Tuning a minibinder against a plasmid stabilization protein

A tyrosine on one of the target's helices is the landmark of this site, set among leucines, a histidine and patches of charge. The target is a plasmid stabilization system protein from Enterobacterales, and the binder is a 74-residue helical miniprotein. Nothing here was measured: all structures and outcomes are computed predictions.

Target sequence: MTATVRWERQAIADREDIYRYLYLNAGLEVANATDDKFAAAVALLETTPEAGVSIGKSGERRKLVLARLPFILVYALKRHSGDVHILRLLHTARDVSARYRSR

Starting binder: SKEELKKELRKLIKDFKKFLKEKKKTADKWSKYFIDSFLEYLNNVEKYIDDMDEDELKERYEDIKTYYDGFKKQ

Backbone model:
Amino acid sequence: MTATVRWERQAIADREDIYRYLYLNAGLEVANATDDKFAAAVALLETTPEAGVSIGKSGERRKLVLARLPFILVYALKRHSGDVHILRLLHTARDVSARYRSR
Amino acid sequence: SKEELKKELRKLIKDFKKFLKEKKKTADKWSKYFIDSFLEYLNNVEKYIDDMDEDELKERYEDIKTYYDGFKKQ
């Protein structure tokens, strides 16, 4: 079974900000390689939508720490449809909502 | 060899951390977040090098080298 993954408006902006920063500061190859890893994380969530850790008791809100990059995907898992909505894409250091680190 | 790959990856991480720490001194707030996130990532990779097989060592080296070389050119 695969889930449909959608990027919400703010997450699209987050992704574009990261790409622009990397393009300007580290060049096209780095920017593209990083964005490809975001696409790979989407592919993971399509097959394993519960891969992230739950943020709260319902299991609907989740946080996925990307293993090979210092980024976090914050997403909502819609249990009735099985859809995944990516809400934010944040640096690990910018995740101010994570006062306690999740395992 | 696996041990040579570990040695090369440790050296690359050490050099990249030194570069990032220097760049952080004059970085703006958004860049500091980015740099701190990468330093944390590099520290984690360094912590688990001895647990990696040869293919993982090669992949991590190539990933990290791509980032380091990119930032150095700027």

The tyrosine is target Y21, and the binder's second helix lies against it. The third helix runs past target A26, T34 and R68. Each round mutates the binder and compares the result with the incumbent, the best design so far.

Round 1 is F34Y+F71M. Binder F34 rests on target Y21, L22, F71 and H91, and the binder's own F71 on target L22, N25 and A26. The model says the pair strengthens the interface, so it becomes the incumbent. The pose shifts, and Y34 hydrogen-bonds to target D17 while contacting I18, Y21 and H91. M71 keeps only A26, and binder W30 also gains a bond to D17. The added hydroxyl plausibly helps, though the two mutations cannot be separated.

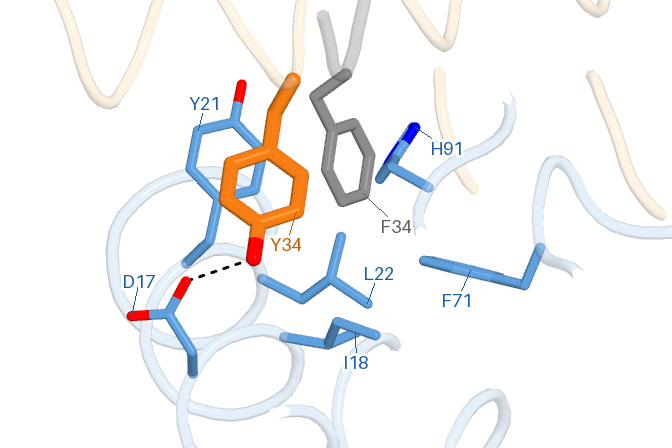
F34Y beside target D17, Y21 and H91, with the old side chain gray, the new one orange and target residues blue. Each close-up shows one of several predicted models, with close polar atoms joined by dashes; some don't hold up in repeat predictions, and the text doesn't count them.

Round 2 is E59K+Q74W. Binder E59 forms a salt bridge with target R68, and Q74 lies against N25 and A26. If the binder takes on both, its engagement will likely be severely impaired. No reliable placement emerges. Lysine may repel R68, but the bulky tryptophan could also be responsible.

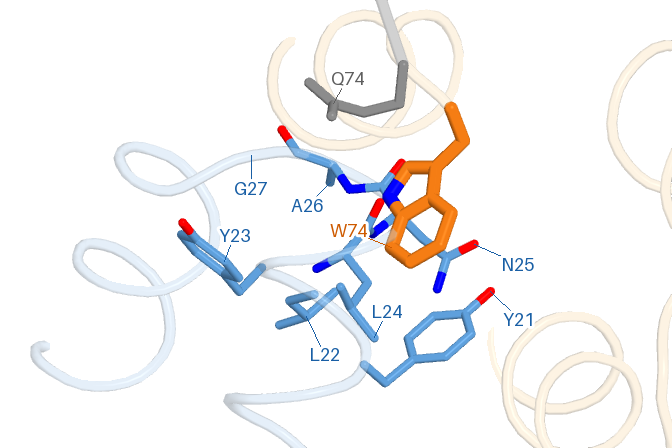
Q74W near target N25 and A26, with the variant overlaid on the earlier pose.

Round 3 is M71Q, where the methionine touches target A26. The prediction is weaker binding. Glutamine still reaches A26, but its polar amide probably suits alanine's methyl group less well.

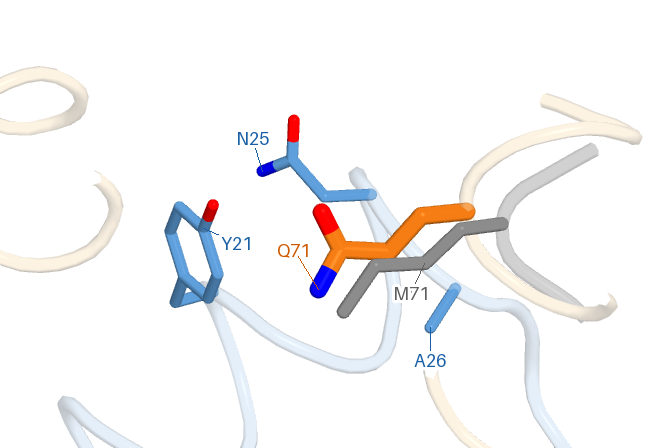
M71Q with target Y21, N25 and A26.

Round 4 is I35L+G70I. Binder I35 grazes target Y21, and G70 grazes N25, A26 and V30. The model says these greatly weaken the interface. The binder moves, L35 has no lasting contact, I70 meets target A67, and W30 leaves D17. Glycine may allow a close approach that isoleucine blocks, although it is not tested alone.

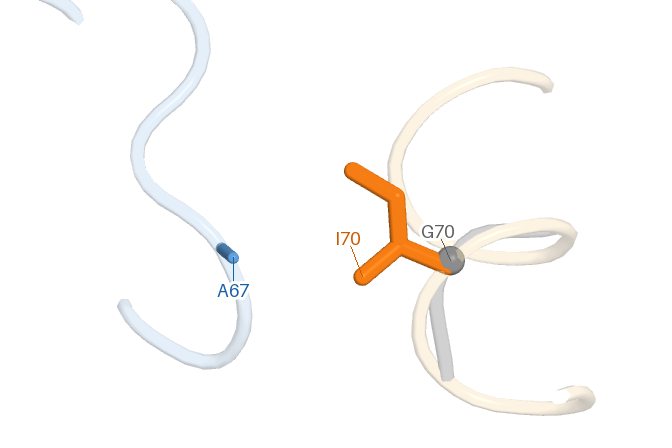
G70I beside target A67, with the old binder overlaid on the new pose.

Round 5 is S31W+D63Y. Binder S31 brushes target Y21, while D63 forms salt bridges with K37 and R68. With these mutations, engagement will likely be much poorer. The model cannot settle on a pose, and either large ring might crowd the interface.

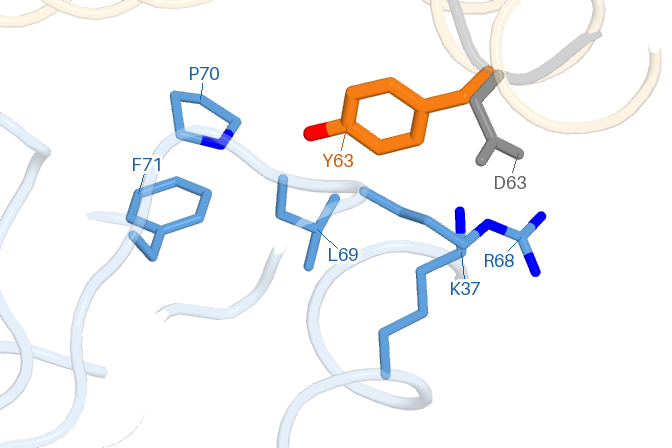
D63Y near target K37 and R68, with the variant overlaid on the earlier pose.

Round 6 is Y34W+R60V. Binder Y34 bonds to target D17 and contacts I18, Y21 and H91, while R60 leans on R68. Predicted binding falls sharply. W34 retains those contacts and adds target F71, whereas V60 merely skims Y100. The contacts alone do not explain so large a drop.

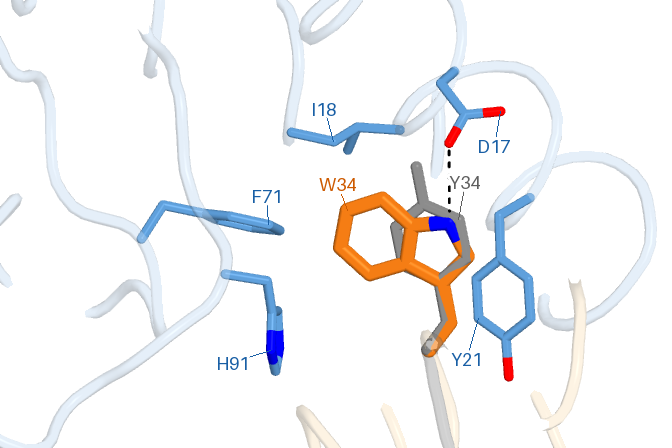
Y34W among target D17, Y21 and H91, with the old binder overlaid on the new pose.

Round 7 is I35F+F38H. Binder I35 is only just in reach of target Y21, and F38 sits against L22, P70 and H91. The model says the pair leaves a far weaker interface. F35 gains contact with Y21 and N25, but H38 only brushes Y21 and H91. A smaller, polar ring may cover this largely hydrophobic patch poorly.

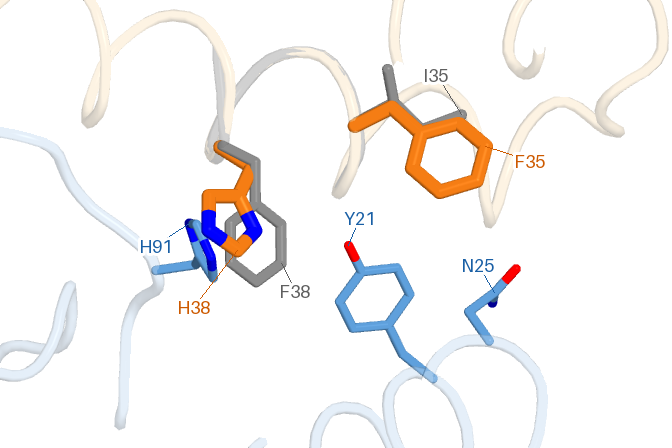
I35F+F38H near target Y21, N25 and H91, with the old binder overlaid on the new pose.

Round 8 is Y33W+F38L. Binder Y33 rests on target H91 and hydrogen-bonds to its backbone, while F38 covers L22, P70 and H91. A binder carrying both will likely engage far less well. W33 loses the bond, L38 keeps only H91, and binder W30 loses its bond to D17. Missing hydroxyl and reduced hydrophobic cover could both contribute.

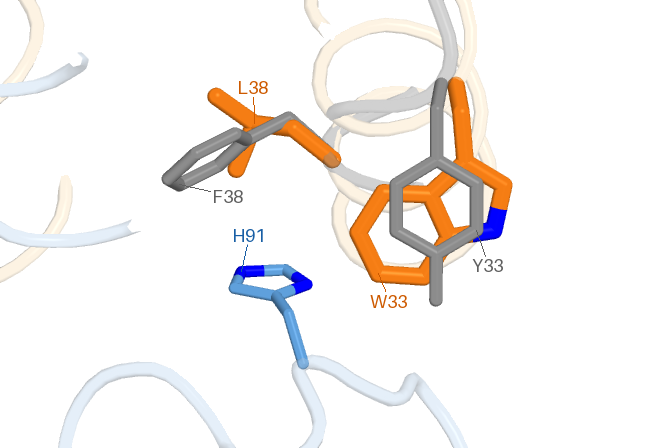
Y33W+F38L beside target H91, with the old binder overlaid on the new pose.

Round 9 is W30Q+Y34L. Both original rings bond to target D17 and touch Y21, and W30 also spans R20 and L24. The computed result is greatly impaired binding. Q30 hardly reaches D17, and L34 contacts target Y21, F71 and H91 without hydrogen bonding. Losing both bonds along with the aromatic surface is a likely cause.

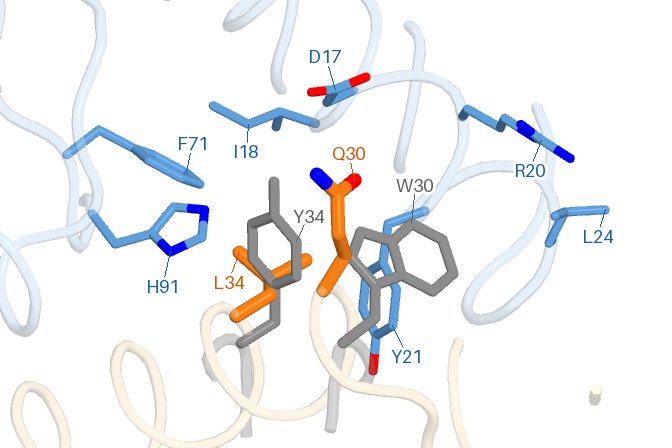
W30Q+Y34L with target D17, R20, Y21 and H91.

Round 10 is Y33F+F38R, altering the binder's bond to the backbone of target H91 and its contact with L22 and P70. The model says this weakens the interface drastically, and it finds no dependable pose. Phenylalanine cannot make Y33's bond, and arginine brings charge to a greasy patch, so either could be at fault.

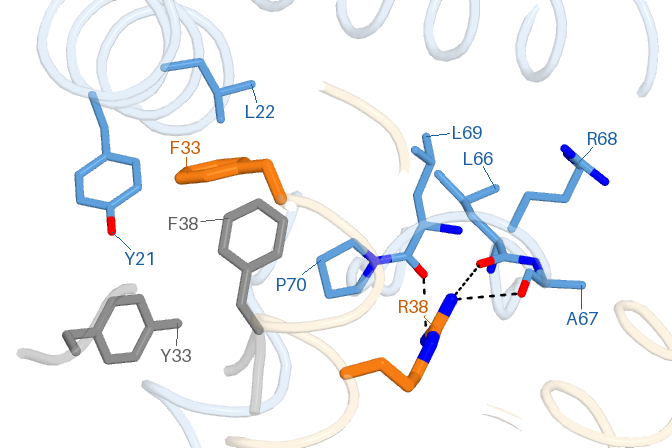
Y33F+F38R with target L22, R68 and P70.

Round 11 is Y34L alone, replacing the ring that links target D17, I18, Y21 and H91. Engagement will likely be heavily impaired. Leucine contacts target Y21, F71 and H91 but not D17, and binder W30 loses its own D17 bond. This mutation suffices for a large predicted loss, suggesting that Y34 also helps seat W30.

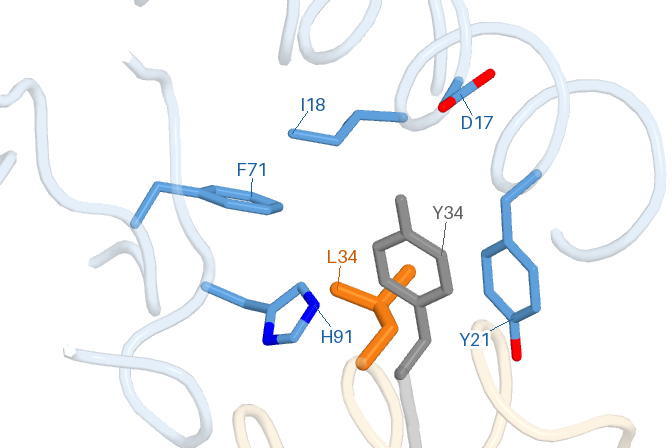
Y34L with target D17, I18, Y21, F71 and H91.

Round 12 is Y67S. Binder Y67 lies on target L22, V30 and L69 and hydrogen-bonds to T34. The prediction is far weaker binding. The pose changes, S67 only skims target V65 and A67, and binder W30 slides from D17 toward V30. Serine keeps a hydroxyl but presumably lacks the reach and hydrophobic surface to anchor this helix.

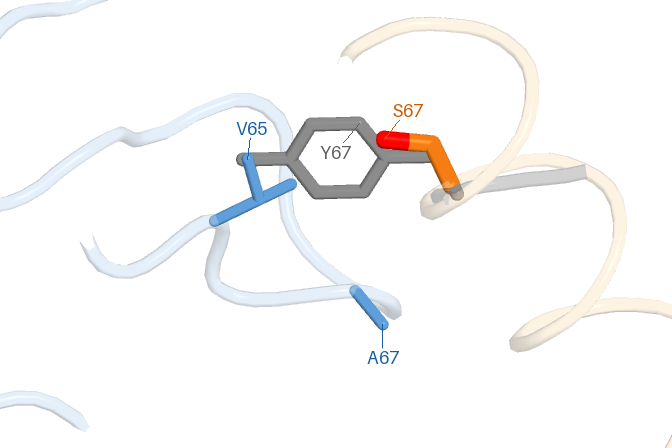
Y67S near target V65 and A67, with the old binder overlaid on the new pose.

Round 13 is D63Q, at the aspartate paired with target K37 and R68. The model says it strengthens the interface, and it joins F34Y+F71M in the incumbent. Q63 gives up the salt bridges and rests on target L69. Binder Y41 and N44 gain contact with V96, and E56 with R68. Exposed salt bridges can be worth little in water, and the longer, neutral side chain may let the helices settle better.

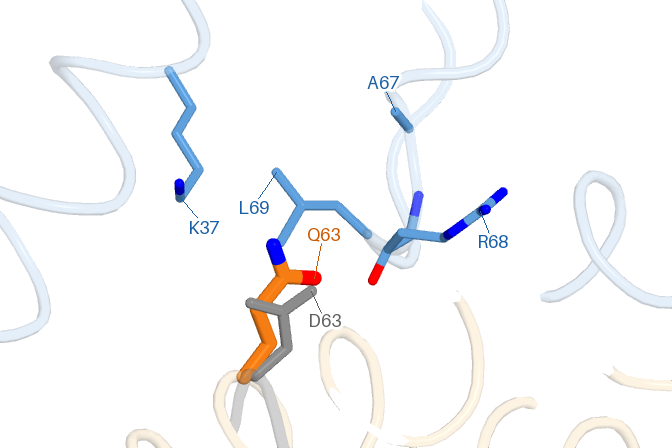
D63Q near target K37, R68 and L69, with the old binder overlaid on the new pose.

Round 14 is E59Y, at the glutamate that touches and pairs with target R68. With tyrosine here, engagement will likely be impaired. The ring still lies against R68, but the salt bridge is gone, so this particular charge pair appears to matter.

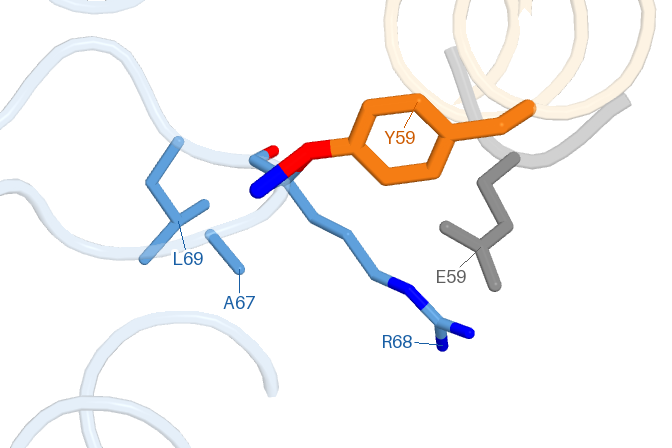
E59Y with target A67, R68 and L69.

Round 15 is S37L+R60F. Binder S37 touches target H91, while R60 pairs with D95 but sits near the positive R68 and R99. Predicted binding is about unchanged, and the incumbent stays. L37 keeps H91 and F60 meets R68 and V96, while binder Y34 and F38 lose H91. Relief from repulsion may offset the lost salt bridge and contacts.

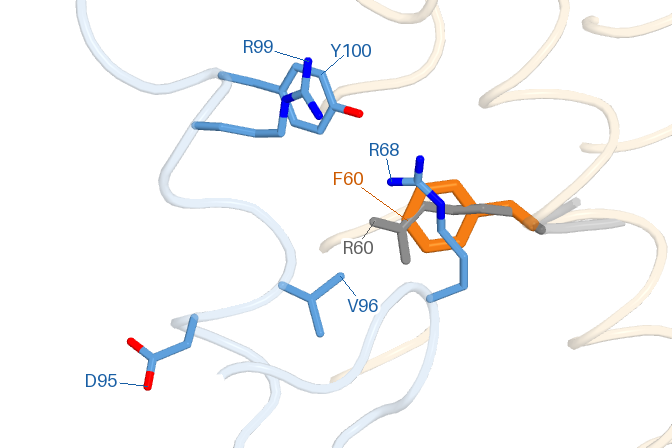
R60F with target R68, D95, V96 and R99.

Round 16 tries Y34L with Q63 in place, where Y34 still bonds to target D17 and contacts I18, Y21 and H91. The model says the interface is greatly weakened, with no trustworthy pose. Q63 apparently cannot compensate for losing the ring and hydroxyl.

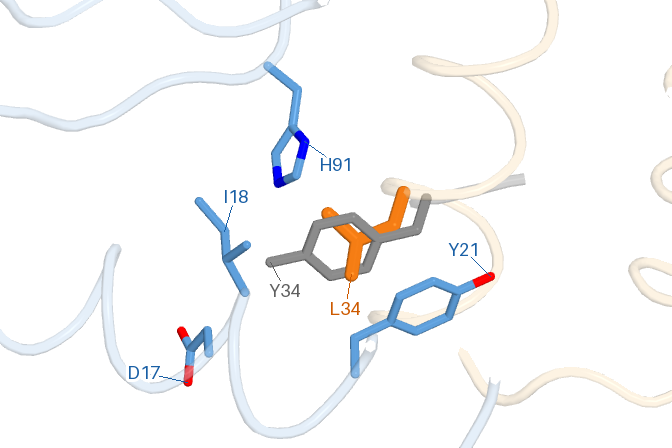
Y34L with target D17, I18, Y21 and H91.

Round 17 is Y34W alone, at the same tyrosine between target D17 and H91. Engagement will likely be reduced. Tryptophan keeps the D17 bond and the contacts with I18, Y21 and H91, and adds target F71. The contacts offer no clear explanation, though the larger ring may fit less comfortably.

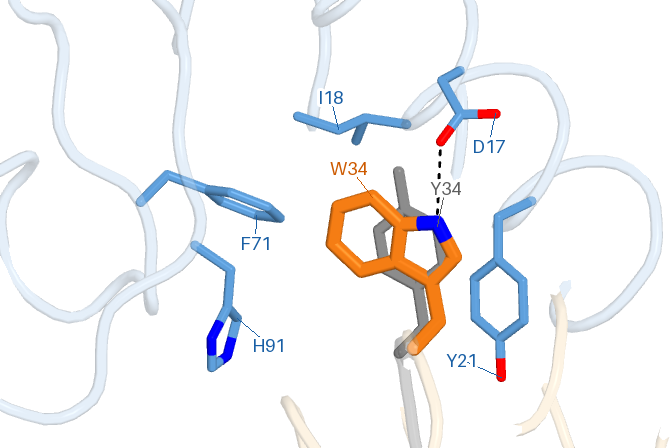
Y34W with target D17, Y21, F71 and H91.

Round 18 is K23H+Y34Q. Binder K23 has no stable target contact, while Y34 holds D17, I18, Y21 and H91. The computed outcome is much weaker binding, without a reliable pose. Glutamine can donate a hydrogen bond but has no ring, making it the likelier cause, although K23H is not excluded.

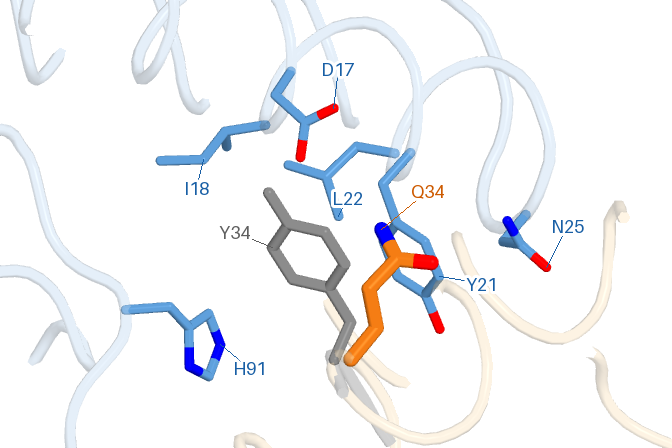
Y34Q near target D17, Y21 and H91, with the variant overlaid on the earlier pose.

The best design is F34Y+D63Q+F71M. Its interface is confidently modelled, and its predicted binding is far better than the starting design's.

Final binder: SKEELKKELRKLIKDFKKFLKEKKKTADKWSKYYIDSFLEYLNNVEKYIDDMDEDELKERYEQIKTYYDGMKKQ

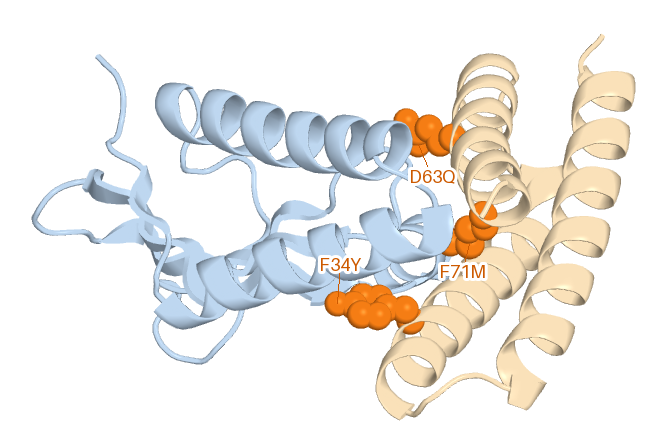
The final complex, with the target pale blue, the binder pale orange and the changed side chains as orange spheres.

The predictions favor two tyrosine anchors on the binder. Y34 packs against target I18, Y21 and H91 while bonding to D17, and Y67 covers L22, V30 and L69 while bonding to T34. Binder W30 beside target D17 and F38 beside L22 also look worth keeping, though both were changed only in pairs. Elsewhere on the binder, the model prefers glutamate at 59 facing target R68, glutamine over aspartate at 63, and methionine over glutamine at 71. Positions 37 and 60 tolerate a joint hydrophobic swap. The predictions argue against leucine or tryptophan at 34, a small side chain at 67 and losing the charge at 59, and, less certainly, against added bulk at 31 or 70.